Biochemist: The target is a DUF5666 domain-containing protein, and the binder is a nanobody, each numbered sequentially along its chain.
Target sequence: MTSRLKFTASVLAGGLLALSTGIAAHAADTVRVRGKIESFHGSTLVVKTREGETAKITLKDGWKPSSLAKASVDAIKPGDFVGVTSIPTADGKNGAVEVLIFPAAMKGTGEGSYAWDLQPNSTMTNATVANAVKSVNGHSLTLTYKGGEKVISIADGTPIVTTAPATEADLKPGATVFVPSQKADDGTLSSSRVVAGKNGVEPPM
Starting nanobody: QVQLQESGGGLVQAGGSLRLSCAASGSKSDLLGAGWYRQAPGKQREFVAISFLFGDMPAGSVKGRFTISRDNAKNTVYLQMNSLEPEDTAVYYCNVIPESDKYWGQGTQVTVSA

Modelled complex:
């Protein structure tokens, strides 16, 4: 027996590192379901969509309810982290459709600007407020994020919300919900979160 | 109170895949948000992916390659990283936000060789 075979076996130990790689997974399609609860039984949530369709959503183990509280646009200050859905306005500017004020602990989380599906040509921008200006015609925010800067106008009456606690008891038939869902290749929908309307505040996103 | 343990990092060749895990303990499972961040040498910590009210969203720079997910039964957050590039080399940190405070893990090293 030659000791030279022992040295070549040590090179094969490096091949065991390939077994530590995880199984590759593919990204699922995102579908955002907006509507009113028809039924909720077990893990199955049925929603009558704002488009008049019926969506059947499987809630994954450990899913969480959330809700929203009304906030004042005057509560928005430089340094705050916000999520703004906006659309182009006729004057070539950006107008807010809704504003979410993130908890301070979420600052920088999900930062960026993304195509959104609340309305045609809508954009979701998650960003830090660099400047907030009041005028007789409403408010204007300067938002900064990695990759850009936006100026967004906020007309009077624009929904402004923050997060609030919720429980499964808030998920009754007739409740307005926003359900960010994953669509599988077979067309089935699943979700880990349901954002429910509470105390007259409906999800505006 | 809330303690986070990341795992799943390591050395991988370009084009490879890794799955990072972040196990949370001491939480009542009231996670408002969860996320992944990374810090490369000499750079600021940067956003990678979030799970929040809007659903699960990767950063634009890793969209189509990285996917965040949760297993709330195990109180665990995942980051699936595919098509890895040398520029993805960094320490990866998870965070969770139960209500008002953000909790961070200690980080896990990901090294992508050419």
């Amino acid at each position: 027996m030659t000791s030279r075979l022992k040295f070549t076996a040590s090179v094969l130990a490096g091949g065991l590192l390939a077994l530590s790689t995880g199984i590759a997974a593919h990204a699922a399609d995102t579908v955002r379901v907006r509507g009113k609860i028809e039924s909720f039984h077990g893990s199955t949530l049925v929603v009558k969509t704002r488009e008049g369709e019926t969506a059947k959503i499987t809630l994954k183990d450990g899913w969480k309810p959330s809700s929203l509280a009304k906030a004042s646009v005057d509560a928005i200050k430089p340094g705050d982290f916000v999520g703004v859905t906006s659309i182009p306005t006729a004057d070539g500017k950006n107008g807010a459709v809704e504003v979410l004020i993130f908890p301070a602990a979420m600052k920088g989380t999900g930062e960026g600007s993304y195509a959104w599906d609340l309305q045609p040509n809508s954009t979701m921008t998650n960003a830090t407020v660099a400047n907030a200006v009041k005028s007789v015609n409403g408010h204007s925010l300067t938002l900064t994020y990695k990759g850009g800067e936006k100026v967004i106008s906020i007309a009077d009456g624009t929904p402004i919300v923050t997060t609030a606690p919720a429980t499964e008891a808030d998920l009754k038939p007739g409740a307005t919900v926003f359900v960010p869902s994953q669509k599988a290749d077979d067309g089935t929908l699943s979700s880990s979160r349901v954002v429910a309307g509470k105390n007259g505040v409906e999800p505006p996103m | 109170q809330v303690q986070l343990q990341e795992s799943g990092g390591g050395l991988v060749q370009a084009g490879g895949s890794l799955r990072l895990s972040c196990a949370a303990s001491g939480s009542k499972s009231d996670l408002l948000g969860a996320g992944w961040y990374r810090q490369a040498p000499g750079k600021q910590r940067e956003f990678v992916a979030i799970s929040f009210l809007f659903g699960d969203m990767p950063a634009g720079s890793v969209k189509g390659r990285f996917t965040i997910s949760r297993d709330n039964a195990k109180n665990t957050v995942y980051l699936q990283m595919n098509s890895l590039e040398p520029e993805d080399t960094a320490v990866y940190y998870c965070n969770v936000i139960p209500e008002s405070d953000k909790y961070w893990g200690q980080g896990t090293q990901v090294t992508v060789s050419a």
No experiment stands behind any of this: the structures and the effects on binding are all model predictions. The first candidate carries Ser29Gln + Asp30Leu in CDR1 and Gly55Ser in CDR2. What do the old residues do?

Structural biologist: Very little directly. Ser29 has no lasting contact, Asp30 lightly touches the target's Lys64, and Gly55 brushes its Pro180. The calculation strongly disfavors the trio, so the working design is unchanged. The model doesn't place the new side chains reliably. One inference is that Leu30 gives up a negative charge near a positive lysine, but the three edits can't be separated.

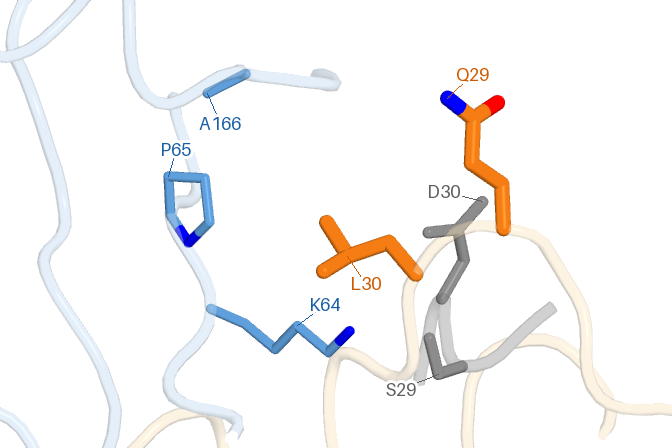
Ser29Gln and Asp30Leu near target residues Lys64, Pro65 and Ala166, with the variant laid onto the earlier design's pose; old side chains are gray, new ones orange and the target's residues blue. Only one of the repeated predictions is pictured each time, with dashes for its possible hydrogen bonds; a bond that most other predictions lack is treated as absent in the text.

Biochemist: Now a single CDR1 edit, Leu31Val, which trades one hydrophobic side chain for a slightly smaller one. What is Leu31's role?

Structural biologist: Its backbone hydrogen-bonds to the target's Arg193. The edit is disfavored, and Leu31 stays. No dependable placement comes out for Val31, so the contacts don't explain the result. The old bond runs through the backbone, which both residues have.

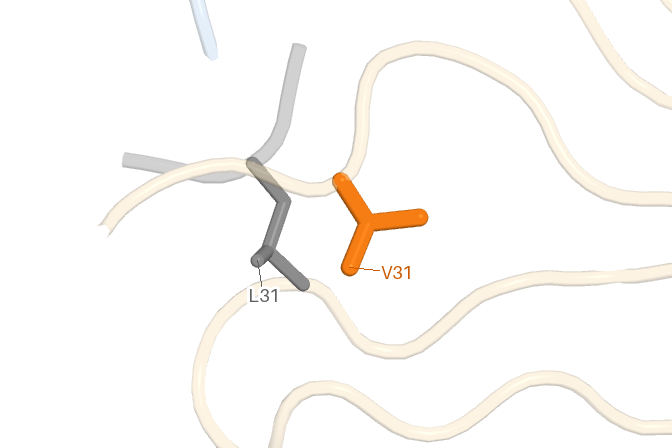
Leu31Val in CDR1, with no target residue close enough to be drawn.

Biochemist: Gly33Arg, also in CDR1 and also alone, puts a long, positively charged side chain where there was none. What is nearby?

Structural biologist: Gly33 makes only a slight contact with the target's Met106. The calculation comes out against arginine here, and glycine is kept. The model gives no trustworthy contacts for Arg33. Its bulk and charge probably suit a spot beside a nonpolar methionine poorly, though that is an inference.

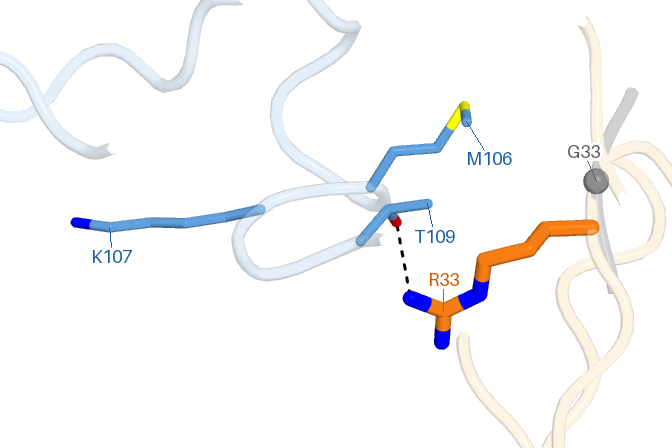
Gly33Arg near target residues Met106, Lys107 and Thr109.

Biochemist: The following candidate combines Leu32Ser in CDR1 with Ile50Leu + Asp56Leu in CDR2. What is at stake?

Structural biologist: Leu32 hydrogen-bonds to Arg193 of the target through its backbone. Ile50 packs against the target's Thr109 and Gly110, while Asp56 just reaches its Gln182. Together the edits are heavily disfavored, and none is kept. The new contacts can't be read with confidence. Losing a hydrophobic residue at 32 and a charged one at 56 may both hurt, but nothing here isolates either.

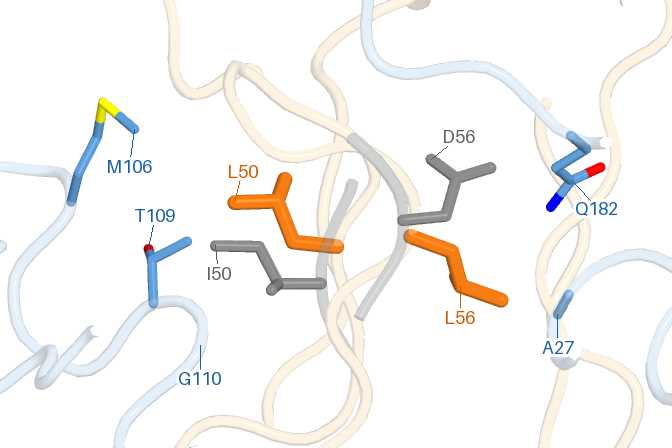
Ile50Leu and Asp56Leu near target residues Ala27, Met106, Thr109, Gly110 and Gln182.

Biochemist: Gly55Ser returns, this time with Ser100Tyr in CDR3. Small for small at one position, large aromatic for small at the other.

Structural biologist: Gly55 grazes the target's Pro180, and Ser100 its Ala105. The pair is disfavored, so both original residues remain. Neither new side chain is placed reliably. Tyrosine's size may be awkward at 100, but the serine at 55 could equally be responsible.

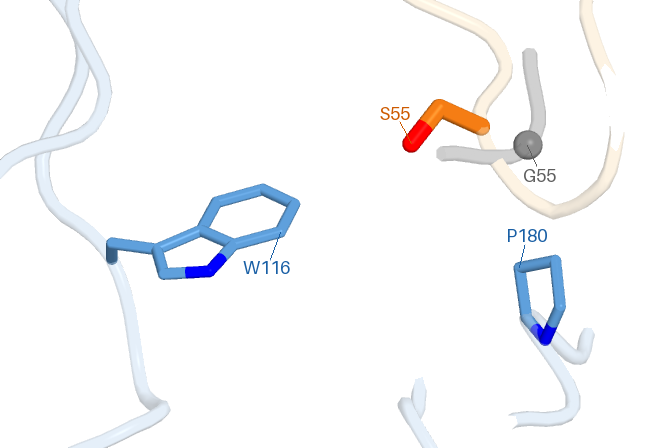
Gly55Ser near target residues Trp116 and Pro180, with the variant laid onto the earlier design's pose.

Biochemist: Leu32Asn in CDR1 + Phe54Met in CDR2. What does Phe54 touch?

Structural biologist: A nonpolar patch on the target: Leu100, Phe102, Trp116 and Met124. Leu32 contributes its backbone hydrogen bond to Arg193. The calculation is indifferent to the pair, and the working design is left alone. Asn32 keeps the backbone bond. Met54 keeps Leu100, Phe102 and Met124, swaps Trp116 for Met205, and the predicted pose shifts, with Ile97 losing Ala105. Methionine is also large and nonpolar, which probably lets it stand in for phenylalanine.

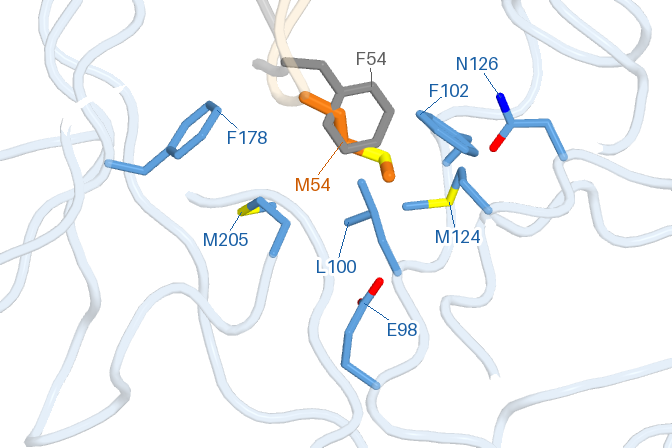
Phe54Met near target residues Glu98, Leu100, Phe102, Met124, Asn126, Phe178 and Met205.

Biochemist: Two CDR1 edits come next, Asp30Ser + Leu32Ala. Both shorten the side chain.

Structural biologist: Asp30 has its light touch on the target's Lys64, and Leu32 its backbone bond to Arg193. The prediction is strongly unfavorable, and both edits are dropped. With no reliable placement for the new residues, only an inference is possible: Ser30 loses the charge that could attract Lys64, and Ala32 loses hydrophobic bulk. Either could matter.

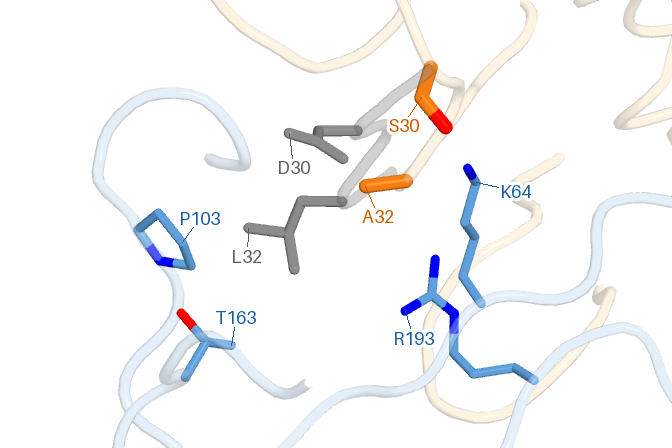
Asp30Ser and Leu32Ala near target residues Lys64, Pro103, Thr163 and Arg193, with the variant laid onto the earlier design's pose.

Biochemist: In CDR3, Ile97Val + Ser100Thr. One side chain shrinks slightly and the other grows slightly.

Structural biologist: Ile97 packs against the target's Ala105 and Met106, and Ser100 lightly touches Ala105. This pair is favored by the calculation, and both edits carry forward. Val97 and Thr100 make the same contacts as their predecessors, so the contacts don't show where the gain comes from, or which edit brings it.

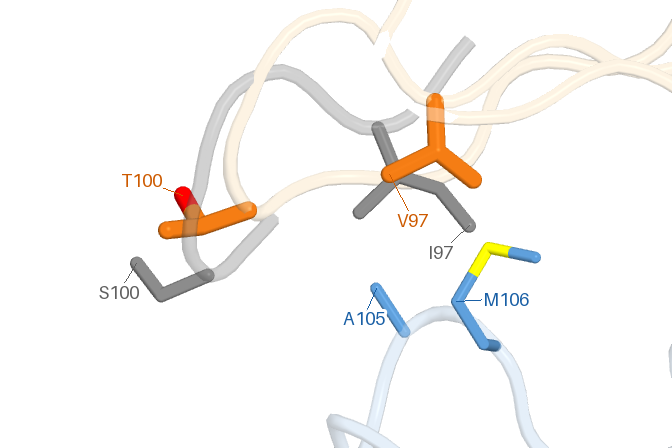
Ile97Val and Ser100Thr near target residues Ala105 and Met106.

Biochemist: On that new working design, Gly55Asn in CDR2 + Thr100Asn in CDR3. Two polar amides arrive.

Structural biologist: Gly55 still only brushes the target's Pro180, and Thr100 its Ala105. The calculation disfavors the candidate, so Gly55 and Thr100 stay. There are gains: Asn55 packs against the target's Trp116, and Ser51 and the backbone of Leu53 hydrogen-bond to Arg193. Phe52 also reaches Pro103. However, Phe54 loses Phe102 and Met124, and Asn72 loses its bond to the backbone of Gly62. The lost hydrophobic packing may outweigh the gains.

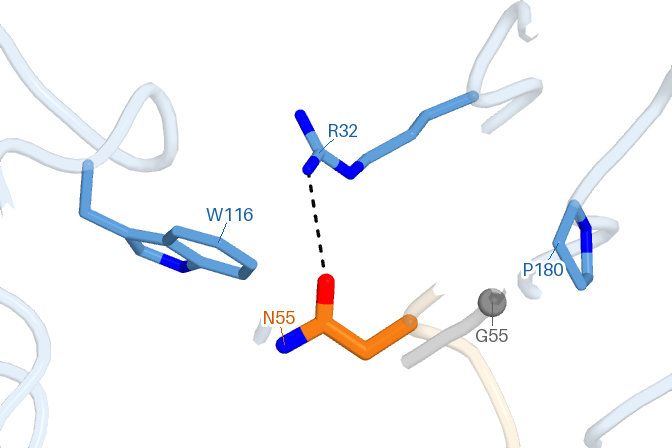
Gly55Asn near target residues Arg32, Trp116 and Pro180.

Biochemist: Leu53Phe in CDR2 + Glu99Tyr in CDR3 makes both positions aromatic. What do the old residues offer?

Structural biologist: Leu53 packs against the target's Val195, while Glu99 has no steady partner. The calculation favors the pair, and both edits join the working design. In a shifted pose, Phe53 packs against the target's Ser66, Leu68, Leu100, Thr163 and Val195, and Tyr99 also meets Thr163. Leu32 gains Met106, Phe52 gains Thr109, and Ser51 hydrogen-bonds to Arg193. Phe54 gives up Met124 and Met205, and Asn72 its bond to Gly62. The larger aromatic surface at 53 probably helps, though Tyr99 may share the credit.

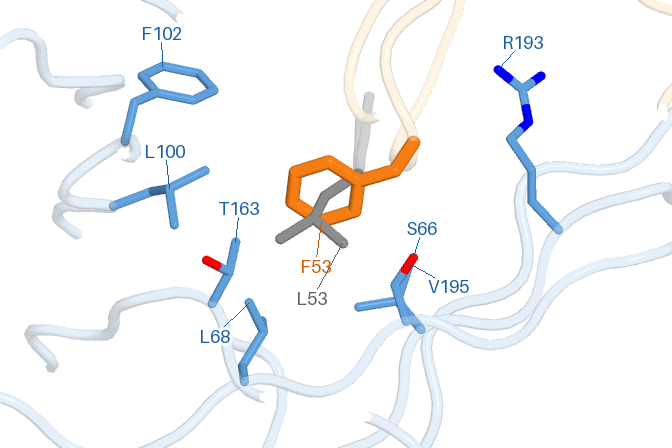
Leu53Phe near target residues Ser66, Leu68, Leu100, Phe102, Thr163, Arg193 and Val195.

Biochemist: Then Ile50Leu + Phe53His, both in CDR2. Histidine keeps a ring but is more polar.

Structural biologist: Ile50 packs against Thr109 and Gly110 of the target, and Phe53 holds the broad patch just described. The result is strongly disfavored, so Ile50 and Phe53 stay. His53 keeps Ser66 and Thr163 but loses Leu68, Leu100 and Val195. Leu50 trades Gly110 for Met106. The pose moves, costing Phe52 its contacts with Thr109 and Asn126, and Asn72 its bond to the backbone of Ser192. A more polar ring probably suits the nonpolar part of the patch less well.

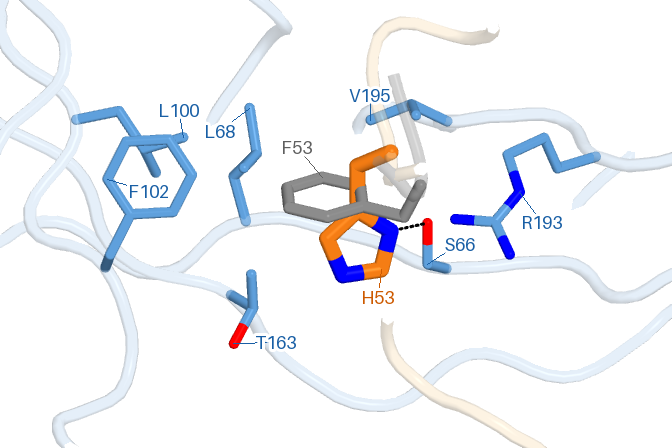
Phe53His near target residues Ser66, Leu68, Leu100, Phe102, Thr163, Arg193 and Val195.

Biochemist: Phe53Ile in CDR2 + Tyr99Phe in CDR3: one position loses its ring, the other only its hydroxyl.

Structural biologist: Phe53 has its wide patch, and Tyr99 packs against the target's Thr163. Again the calculation is strongly against the change, and neither edit is kept. Ile53 retains only Leu100, and Phe99 slips from Thr163 to a faint touch on Ala105. Phe52 loses Thr109 and Asn126, and Met57 loses Met124. Isoleucine is probably too small to cover what phenylalanine covers, but the change at 99 may contribute.

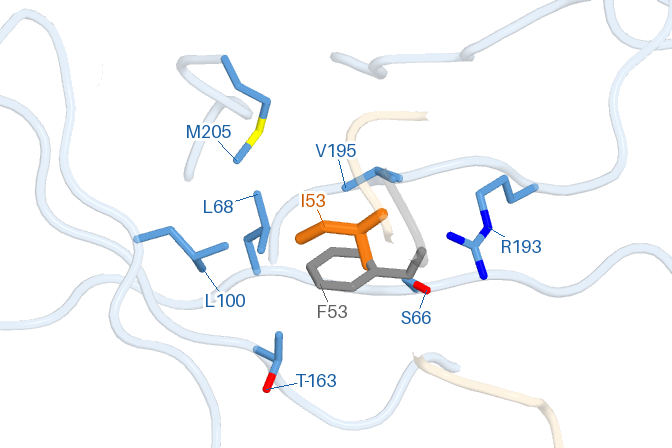
Phe53Ile near target residues Ser66, Leu68, Leu100, Thr163, Arg193, Val195 and Met205.

Biochemist: Gly55Thr in CDR2 + Tyr99Ile in CDR3. What could change?

Structural biologist: Gly55 lightly touches the target's Pro180 and Arg193, and Tyr99 packs against Thr163. The pair is disfavored by a wide margin, and the working design stands. The model finds no dependable placement for either new residue. Isoleucine lacks tyrosine's aromatic ring, which may weaken the contact with Thr163, but Thr55 can't be ruled out as the cause.

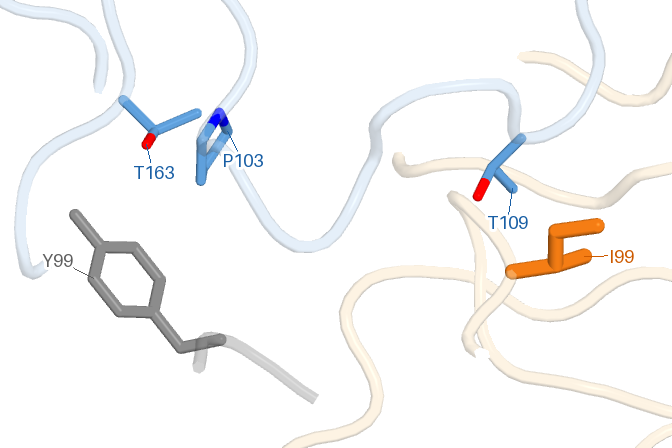
Tyr99Ile near target residues Pro103, Thr109 and Thr163, with the variant laid onto the earlier design's pose.

Biochemist: A triple: Met57Asp in CDR2, with Pro98Tyr + Thr100Met in CDR3.

Structural biologist: Met57 packs against the target's Tyr114, Trp116 and Met124. Pro98 has no steady contact, and Thr100 grazes Ala105. The calculation rejects the set strongly, and all three old residues remain. The new contacts are unresolved. A charged aspartate among two aromatic residues and a methionine is a likely problem, though the CDR3 edits may add their own.

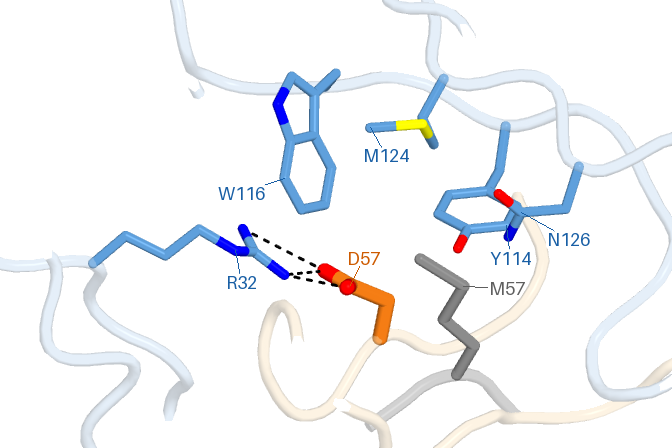
Met57Asp near target residues Arg32, Tyr114, Trp116, Met124 and Asn126.

Biochemist: Position 57 again, alone: Met57Phe, one large hydrophobic residue for another.

Structural biologist: The old contacts are the same Tyr114, Trp116 and Met124. The calculation sees practically no difference, so Met57 stays by default. Phe57 packs against all three of those target residues. Phe54 gains Met124, while Phe52 loses Asn126. Both side chains are large and nonpolar, which probably explains why they are interchangeable here.

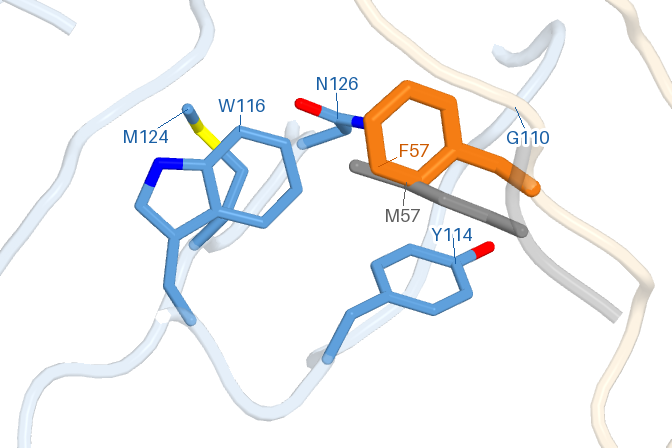
Met57Phe near target residues Gly110, Tyr114, Trp116, Met124 and Asn126.

Biochemist: Next door in CDR2, Pro58Tyr on its own. Does Pro58 contact anything?

Structural biologist: Only lightly, at the target's Tyr114. The edit is favored, and Tyr58 enters the working design. It touches Tyr114 just as lightly, so the contacts don't account for the gain. Because the edit was made alone, the predicted benefit does belong to it.

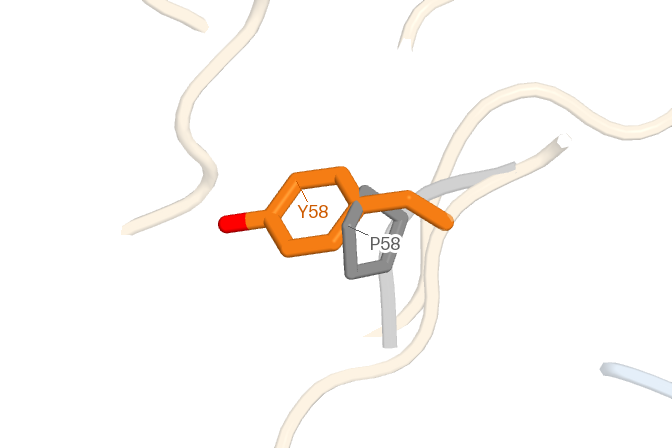
Pro58Tyr in CDR2, with no target residue close enough to be drawn.

Biochemist: Phe54Asn + Asp56Gly, both in CDR2. What do these two hold at this stage?

Structural biologist: Phe54 packs against the target's Leu100, Phe102, Trp116 and Phe178, and Asp56 forms a salt bridge with its Arg193. Replacing them is strongly disfavored, and both are retained. The new residues have no reliable placement. Asparagine is smaller and polar, and glycine can't supply the negative charge, so either loss could plausibly be costly.

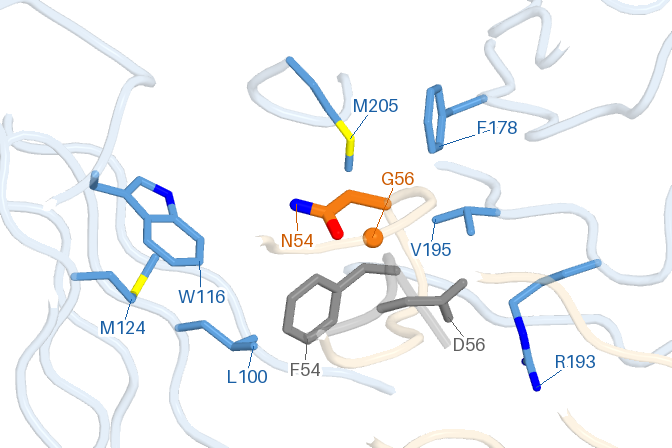
Phe54Asn and Asp56Gly near target residues Leu100, Trp116, Met124, Phe178, Arg193, Val195 and Met205.

Biochemist: Another triple: Phe52Leu in CDR2, with Pro98Thr + Asp101Asn in CDR3.

Structural biologist: Phe52 packs against the target's Phe102, Met106, Thr109 and Asn126, and its backbone hydrogen-bonds to Arg193. Pro98 has no steady contact, and Asp101 lightly touches Ala105. The calculation favors the triple, and all three edits are carried forward. Leu52 keeps the backbone bond but not the packing. Thr98 and Asn101 each touch Ala105 lightly. Phe53 gains Phe102 but loses Leu68 and Leu100, and Ile50 loses Thr109. On balance packing is lost, so the contacts don't explain the gain, and no single edit can claim it.

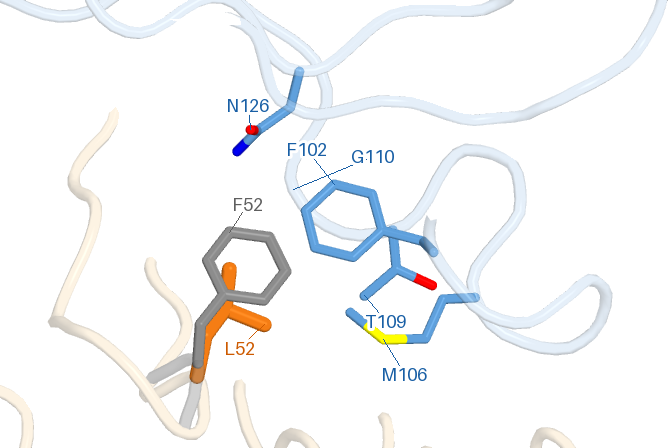
Phe52Leu near target residues Phe102, Met106, Thr109, Gly110 and Asn126.

Biochemist: Which design is the overall best, and how does it compare with the start?

Structural biologist: It is this last one, carrying Phe52Leu, Leu53Phe, Pro58Tyr, Ile97Val, Pro98Thr, Glu99Tyr, Ser100Thr and Asp101Asn. It is predicted to be far better than the starting nanobody, with a confidently modelled interface.
Final design: QVQLQESGGGLVQAGGSLRLSCAASGSKSDLLGAGWYRQAPGKQREFVAISLFFGDMYAGSVKGRFTISRDNAKNTVYLQMNSLEPEDTAVYYCNVVTYTNKYWGQGTQVTVSA

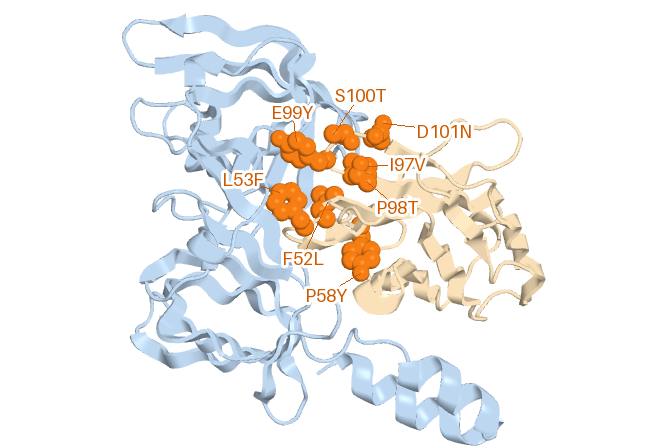
The whole final complex, with the target pale blue, the binder pale orange, and the side chains that differ from the start shown as orange spheres.

Biochemist: So what does this target want from a binder?

Structural biologist: The predictions favor a hydrophobic CDR2 with one negative charge. Position 53 wants a large aromatic: Phe53 packs against Ser66, Phe102, Thr163 and Val195, and histidine and isoleucine both fared badly, though each came with another edit. Position 54 wants a large nonpolar side chain for Phe102, Trp116, Met124 and Phe178. Methionine was tolerated there alongside Leu32Asn. Position 57 accepts methionine or phenylalanine against Tyr114 and Trp116, and aspartate is best avoided. Asp56 is worth keeping for its salt bridge with Arg193, since leucine and glycine both appeared in strongly disfavored combinations. Tyr58 is favored on its own evidence.

Biochemist: And outside that stretch?

Structural biologist: In CDR3, a modest hydrophobic residue suits 97, where valine meets Met106 and Thr109. Tyrosine is the best choice seen at 99, and threonine at 100, though all three arrived in pairs. In CDR1, keep Leu31 and Gly33, whose single replacements were disfavored. Keep Gly55 too: serine, asparagine and threonine never helped, although always in company. Polar contacts complete the modelled interface: Tyr37 with the backbone of Gly108 and Gly110, Gln44 with Lys146, Asn72 with the backbone of Gly62, and Lys102 with Thr109 and the backbone of Lys107. None of those four binder residues was varied, so keeping them is a cautious choice, not a tested lesson.